# Shaping a minibinder against a Brix domain protein

The binder covers a patch of helices, strands and loops on a probable Brix domain-containing ribosomal biogenesis protein from Thermoproteota. A short strand leads through a loop of mostly small residues into a helix with both nonpolar and charged side chains. Nearby, a leucine-bearing loop runs into another helix that presents arginines.

Target sequence: MVLEKRVTSYRILVTTSHRPTQRIRSFVKDLASVLPNAVKINRGKATMRDLYYEAASIGANRVVIVAGWKGNPGSINVYEPVEPPDMELKLIARLLLRGVRLSRETPGAQRSYGTSSLGVYVESGSQELAVLADTLIRAFNAKLILDLERAHRVVDVVAVISPGRDDYVAEIRFLCTGSGRQCGPLLRLAGVADNVSGYRLHRARAAGGEGAAGSS

Starting minibinder, 93 residues: MGKVTEVAKKIVELLKEMKAAYPEAADDIQAILDVYEEKILKGEITLKEAEDFMDDLYDRAANHHFSVDFSRALILLYKQLYKEVREQKKRES

Here is the predicted structure of the unmutated complex.
């Protein structure tokens, strides 16, 4: 009799806030394609309680909700379903988006049809990027990747974290490790809030970045 | 090989600290130390063994979640070891 020592892999439930635009729906499709064992659903009228039960029914340990800002993806909000008796979704991380670029908007991008494994690789050794890597690993059930050239041994997709600029803290692009080509969205992060570690990082929008709409 | 060994020694020291701090990773860390620590400390590690050490570090690090300070230290030292191994391979090619 062989004793099973591992239980099933965790899934990630991915959806939107209510009334998403087409651009938000396209972004969620791209994002779900690069998160490990992701299941995308349409939000419809689903409440947070409904999302909790859906996550439980599919064995998801994360619920990712993309919220909009002025018609564009504005934030990625990551929740953990809490076991009974609380039975609620607890916000563990929030990624504030300065902008995104869809895979279809990226020359040479490879189409991803989903993955079971995601790595996180940091291009520099800065403390800010290491903290962001920690947040992403926890938020997305990902693994630390120390060597991009060998990433294909461990994961099918790697999130590459690069230093930001004056008006965003970091850039994240997803690569399919088999080809080395981008196969998901590019993210420009305005900020990170990690409710597990307590880490917060935010970069103010540069003057004129969104014209009159750039109020904080 | 001297620079490769020097960096490898720093990684061994880091692994011992990580083992003490993370009981859940201790078996994986010890498995690495069991194979490589003595040879590294004695300066007897070959280039092939340094590459195998990097492979084991890389493969096992993906299994665990460490604090930011430990993860950053590991990232920096691994990148340095990778650089030194590549340069040593060029000298021996």
């Amino acid at each position: 009799m062989v004793l099973e020592k591992r239980v099933t892999s965790y899934r990630i439930l991915v959806t939107t806030s209510h009334r998403p635009t087409q651009r938000i729906r396209s972004f969620v499709k791209d994002l779900a394609s690069v998160l490990p064992n992701a299941v995308k659903i349409n939000r419809g009228k689903a409440t947070m309680r409904d999302l909790y039960y859906e996550a439980a029914s599919i064995g998801a340990n994360r619920v990712v909700i993309v919220a909009g800002w002025k018609g564009n993806p504005g934030s990625i909000n990551v929740y953990e379903p809490v076991e009974p008796p609380d039975m609620e979704l607890k916000l563990i991380a929030r990624l504030l988006l300065r902008g995104v670029r869809l895979s279809r908007e990226t020359p040479g991008a490879q189409r991803s049809y989903g993955t079971s494994s995601l790595g996180v690789y940091v291009e520099s050794g800065s403390q800010e990027l290491a903290v962001l890597a920690d947040t992403l690993i926890r938020a997305f059930n990902a693994k630390l990747i120390l060597d991009l050239e060998r990433a294909h041994r461990v994961v099918d997709v790697v999130a590459v974290i690069s230093p930001g600029r004056d008006d965003y803290v970091a850039e994240i692009r997803f690569l399919c490790t088999g080809s080395g080509r981008q196969c998901g969205p590019l993210l420009r992060l305005a900020g990170v809030a990690d409710n597990v570690s307590g880490y917060r990082l935010h970069r103010a929008r540069a003057a004129g970045g969104e014209g009159a709409a750039g109020s904080s | 090989m001297g620079k490769v060994t020097e960096v490898a020694k720093k990684i061994v020291e880091l692994l011992k600290e990580m083992k003490a701090a993370y009981p859940e990773a201790a078996d994986d860390i010890q498995a690495i130390l069991d194979v490589y620590e003595e040879k590294i400390l004695k300066g007897e590690i070959t280039l092939k063994e340094a590459e195998d050490f990097m492979d084991d570090l890389y493969d096992r690090a993906a299994n665990h979640h460490f604090s930011v300070d430990f993860s950053r230290a590991l990232i920096l030292l691994y990148k340095q070891l990778y650089k030194e191994v590549r340069e040593q391979k060029k000298r021996e090619s």

All structures and changes in binding described here are computed predictions, and none comes from an experiment. Each round makes one mutation in the baseline, the best design so far, and scoring above it means better predicted binding.

## Round 1: His65→Lys

His65→Lys, in a binder loop, scores below the baseline and is dropped. Lysine replaces a compact ring with a flexible, positively charged chain. Neither the starting design nor this variant can be placed reliably on the target, so contacts cannot explain the difference.

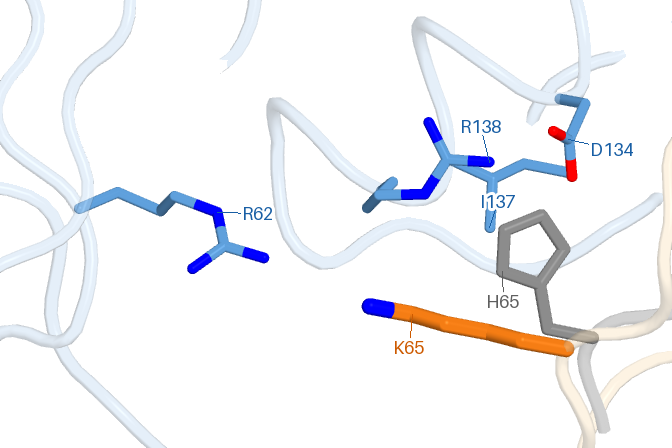
His65→Lys, with the old side chain in gray, the new one in orange, and target residues Arg62, Asp134, Ile137 and Arg138 in blue. Throughout, dashed lines are the polar contacts of just the one model drawn; the description keeps to bonds found in a majority of the models.

## Round 2: Glu51→Asp

Glu51→Asp, in binder helix 3, scores above the baseline and is kept. The side chain stays negative but shortens by one carbon. The binder now has a credible placement, with Asp51 just grazing target Arg150. Charge attraction may help, though so faint a contact explains little.

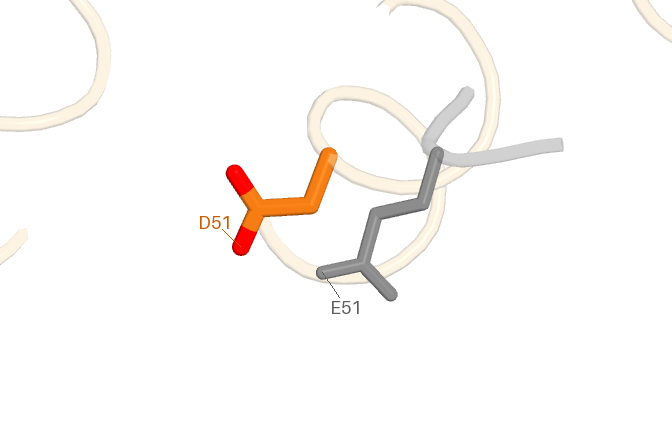
Glu51→Asp, with no target residue near enough to be drawn.

## Round 3: Arg72→His

With Arg72→His in helix 4, the design scores far above the baseline and replaces it. Both side chains hydrogen-bond to the backbone of target Gly125 and rest against Ser126, Gln127 and Ala130. Histidine gives up arginine's hydrogen bond to Gln127, while binder His65 gains contact with target Arg138, and binder Tyr82 with target Asp147. The shorter side chain may let the whole binder settle more snugly.

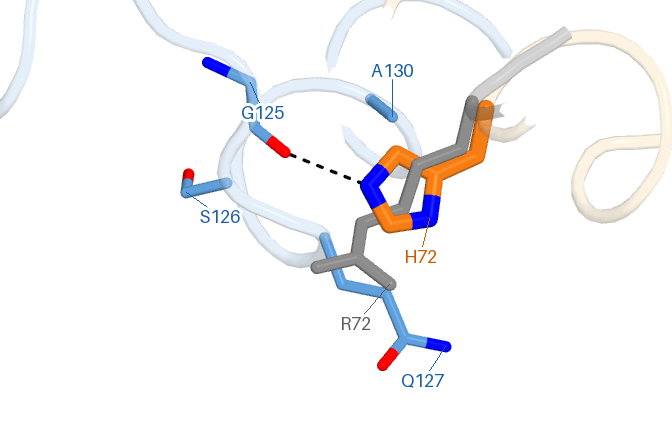
Arg72→His beside target Gly125, Ser126, Gln127 and Ala130.

## Round 4: Val68→Asp

Val68→Asp, in helix 4, scores far below the baseline, so valine stays. Valine nestles against target Val131 and Asp134, whereas the variant has no dependable placement. A likely cause is that aspartate would have to shed water beside a nonpolar residue while facing another negative charge.

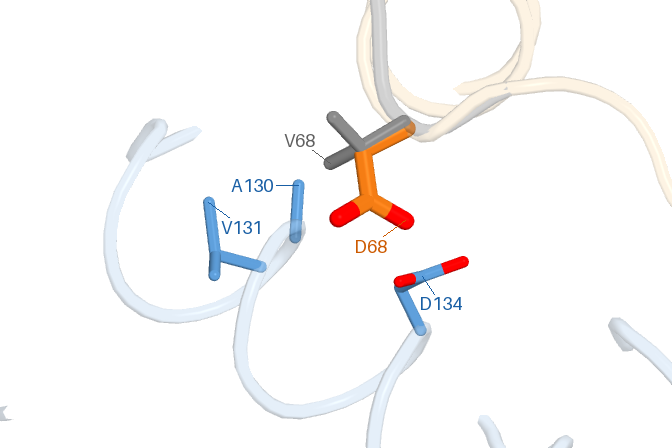
Val68→Asp laid onto the earlier design's pose, near target Ala130, Val131 and Asp134.

## Round 5: Asp55→His

Asp55→His, in helix 3, scores about level with the baseline and is not adopted. Aspartate forms salt bridges with target Arg150 and Arg153, which histidine only brushes. Binder Asp59 also loses its bridge to target Arg153, and binder Tyr82 its contact with target Asp147. These charge pairs seem to add little, perhaps because water competes for them.

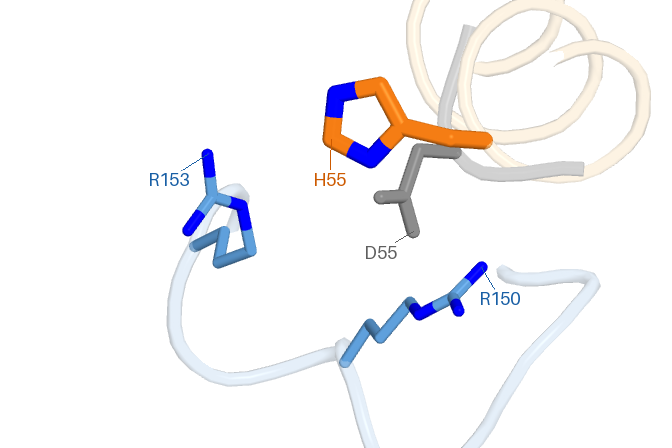
Asp55→His with target Arg150 and Arg153.

## Round 6: His72→Phe

His72→Phe puts the design below the baseline, and histidine remains. Phenylalanine still lies against target Ser126, Gln127 and Ala130, but its ring has no nitrogen to hydrogen-bond with the Gly125 backbone. Filling this space on helix 4 appears to be only part of histidine's contribution.

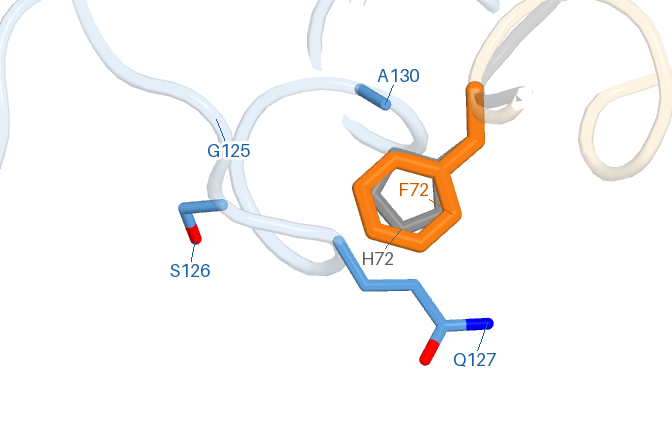
His72→Phe next to target Gly125, Ser126, Gln127 and Ala130.

## Round 7: Tyr82→Asn

Tyr82→Asn, further along helix 4, scores below the baseline and is set aside. Tyrosine leans on target Asp147 and Glu149 and hydrogen-bonds to the latter. Asparagine keeps just a glancing contact with Asp147. It can form hydrogen bonds too, but is probably too short to do so here.

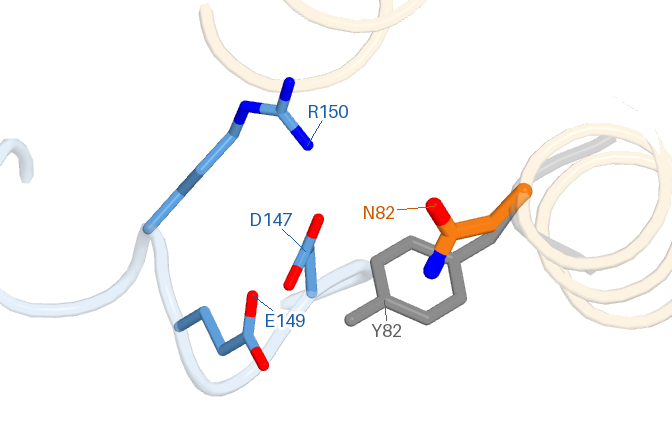
Tyr82→Asn with target Asp147, Glu149 and Arg150.

## Round 8: Ala61→Arg

Ala61→Arg, in helix 3, roughly ties with the baseline, which stands. Alanine hardly reaches target Leu146, while arginine lies along Leu144 and Leu146 and hydrogen-bonds to the Leu144 backbone. Binder Met54 gains contact with target Arg150, and binder Asn63 a hydrogen bond to target Lys143. However, binder Tyr58 loses its hydrogen bond to the target Arg150 backbone, and binder His65 its contact with target Arg138. The gains and losses plausibly cancel.

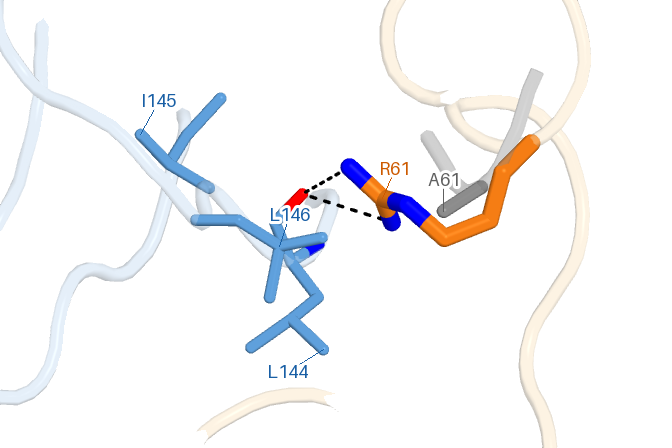
Ala61→Arg alongside target Leu144, Ile145 and Leu146.

## Round 9: Ile75→Glu

The helix 4 mutation Ile75→Glu scores far below the baseline and is discarded. Isoleucine makes a hydrophobic contact with target Leu144, and with glutamate the binder's position becomes uncertain. As at position 68, the likely cost is forcing a charge against nonpolar surface.

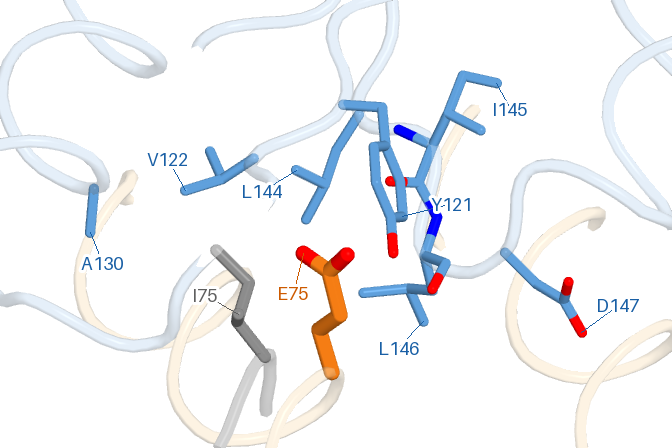
Ile75→Glu laid onto the earlier design's pose, among target residues including Val122, Ala130, Leu144 and Leu146.

## Round 10: Asp59→Ile

Asp59→Ile, in helix 3, scores above the baseline and is carried forward. A salt bridge to target Arg153 gives way to light contact with Arg153 and Val154. Binder Tyr58 gains a hydrogen bond to target Arg153, while losing its contact with target Ile145 and its bond to the Ala151 backbone. On helix 4, Ile75 and Lys79 now meet target Val122. Since the new side chain touches so little, the benefit may come from this wider adjustment.

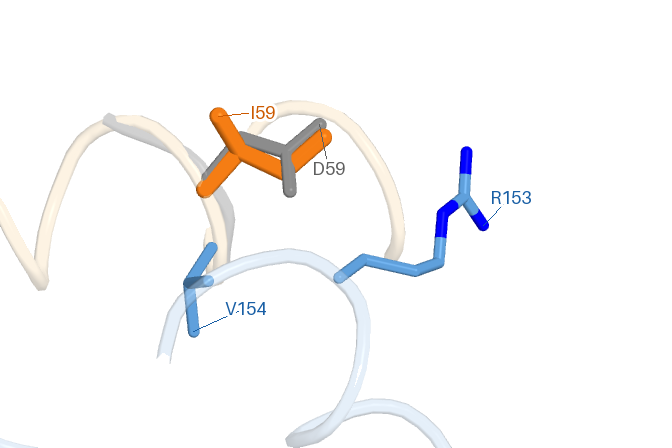
Asp59→Ile near target Arg153 and Val154.

## Round 11: His72→Met

His72→Met scores far below the baseline, so histidine again stays. Methionine preserves the contacts with target Ser126, Gln127 and Ala130 but lacks the hydrogen bond to the Gly125 backbone, and binder Lys79 loses contact with target Val122. Phenylalanine lacks the same bond, which suggests that it matters. Arginine makes it yet ranks well behind histidine, so shape or charge probably counts too.

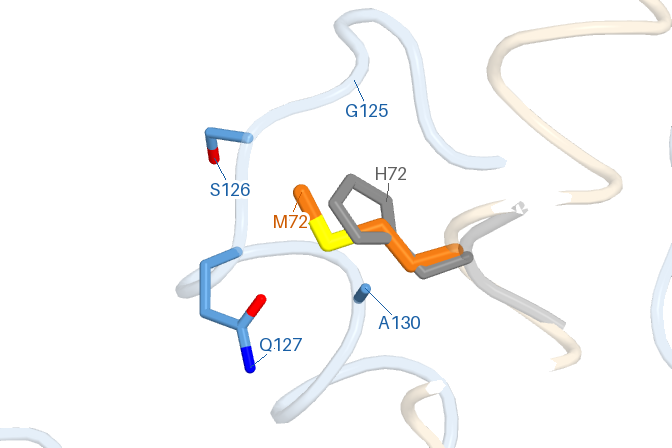
His72→Met beside target Gly125, Ser126, Gln127 and Ala130.

## Round 12: His65→Met

With His65→Met in the loop, the design scores far below the baseline and is not kept. Histidine hydrogen-bonds to target Asp134 and sits against Ile137 and Arg138. Methionine touches the same residues but cannot donate that bond, and binder Ile75 and Lys79 both lose contact with target Val122. The histidine may act as a polar anchor that helps position helix 4.

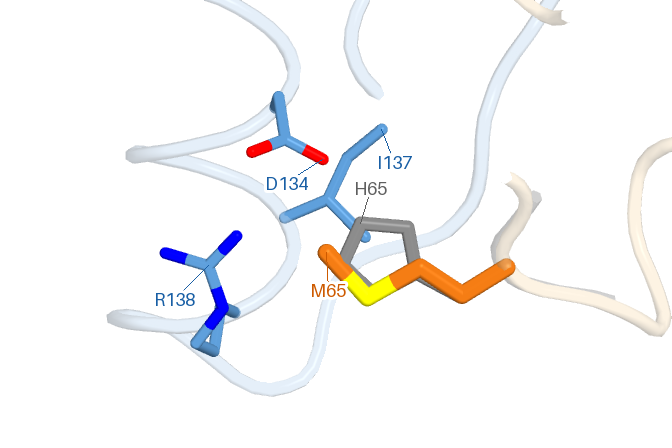
His65→Met with target Asp134, Ile137 and Arg138.

## Round 13: Tyr78→Phe

Tyr78→Phe, in helix 4, scores below the baseline, and tyrosine is retained. The ring still covers target Leu146 and Asp147, but removing the hydroxyl removes the hydrogen bond to Asp147. Binder Asp55 gains packing against target Arg150, while binder Ile75 and Lys79 part from target Val122. The hydroxyl probably contributes both its own bond and some control over how the helix sits.

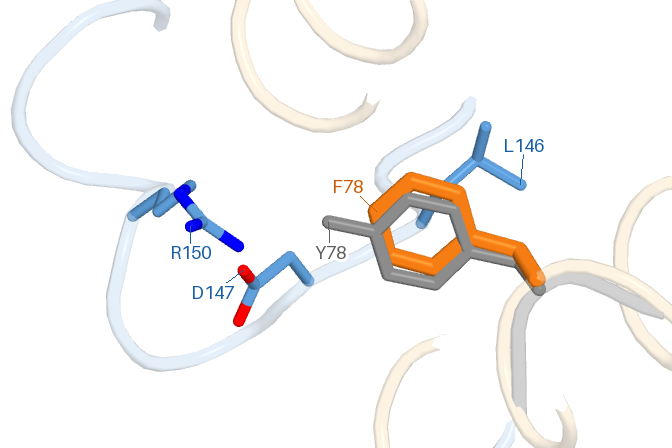
Tyr78→Phe near target Leu146, Asp147 and Arg150.

## Round 14: Asp55→Glu

Asp55→Glu scores about the same as the baseline, leaving aspartate in place. The longer acid keeps the salt bridge to target Arg153 but not to Arg150, and binder Tyr58 loses its hydrogen bond to target Arg153. Together with the histidine variant, this suggests that position 55 on helix 3 is tolerant.

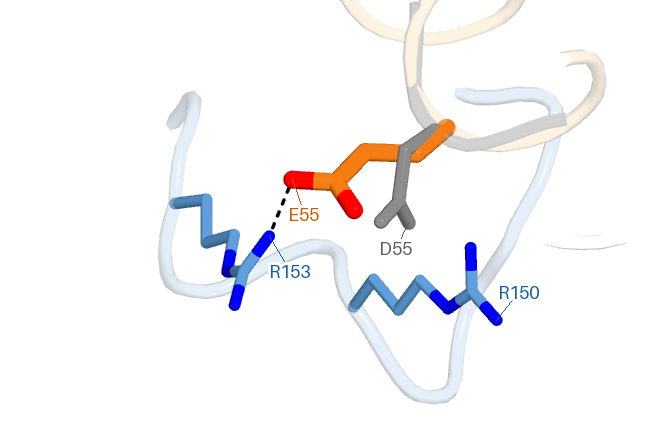
Asp55→Glu with target Arg150 and Arg153.

## Round 15: Tyr58→Val

Tyr58→Val, in helix 3, scores above the baseline and is kept. Tyrosine contacts target Leu146, Asp147 and Arg150 and hydrogen-bonds to Arg153. Valine retains only the Arg150 contact, while binder Lys79 gains one with target Gly125. Less bulk here may let helix 4 sit better, but the contacts alone do not account for the improvement.

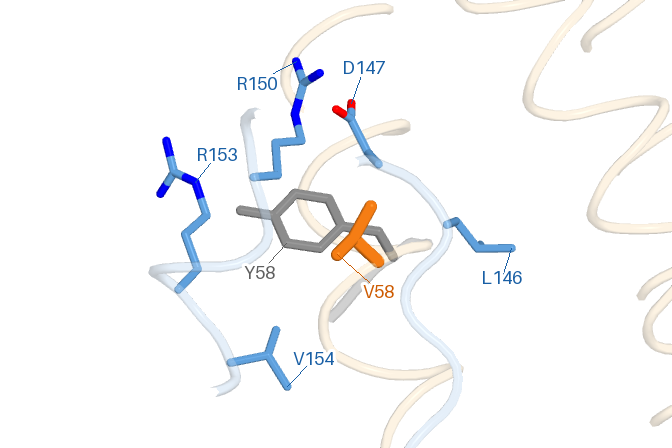
Tyr58→Val among target Leu146, Asp147, Arg150, Arg153 and Val154.

## The resulting design

The best design combines Glu51→Asp, Tyr58→Val, Asp59→Ile and Arg72→His. It scores far above the start and has a confidently predicted interface.

Final sequence: MGKVTEVAKKIVELLKEMKAAYPEAADDIQAILDVYEEKILKGEITLKEADDFMDDLVIRAANHHFSVDFSHALILLYKQLYKEVREQKKRES

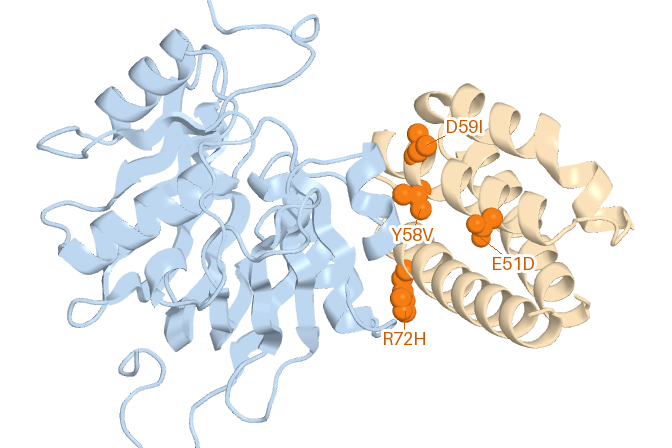
The whole final complex, with the target in pale blue, the binder in pale orange, and side chains that differ from the start as orange spheres.

## What this target wants from a binder

The predictions favor an interface carried by binder helix 4 and the loop before it. Positions 68 and 75 suit nonpolar side chains, with Val68 against target Val131, and Ile75 against target Val122 and Leu144. Around them, the favored residues are rings that both pack and hydrogen-bond: binder His65 to target Asp134, His72 to the target Gly125 backbone, Tyr78 to target Asp147 and Arg150, and Tyr82 to target Glu149. Binder Lys79 also hydrogen-bonds to target Tyr121 and the backbone of Val122 and Glu123, though no mutation tests its importance.

Helix 3 faces target Arg150 and Arg153 and appears more forgiving. Here the predictions favor aspartate at 51, which ends up in a salt bridge with Arg150, and branched nonpolar residues at 58 and 59. The substitutions tried at 55 and 61 make little difference, so an extra salt bridge or hydrogen bond need not improve predicted binding.

The changes the predictions disfavor are acids at 68 or 75, nonpolar or long basic replacements for His65 and His72, loss of the hydroxyl at 78, and shortening Tyr82 to asparagine.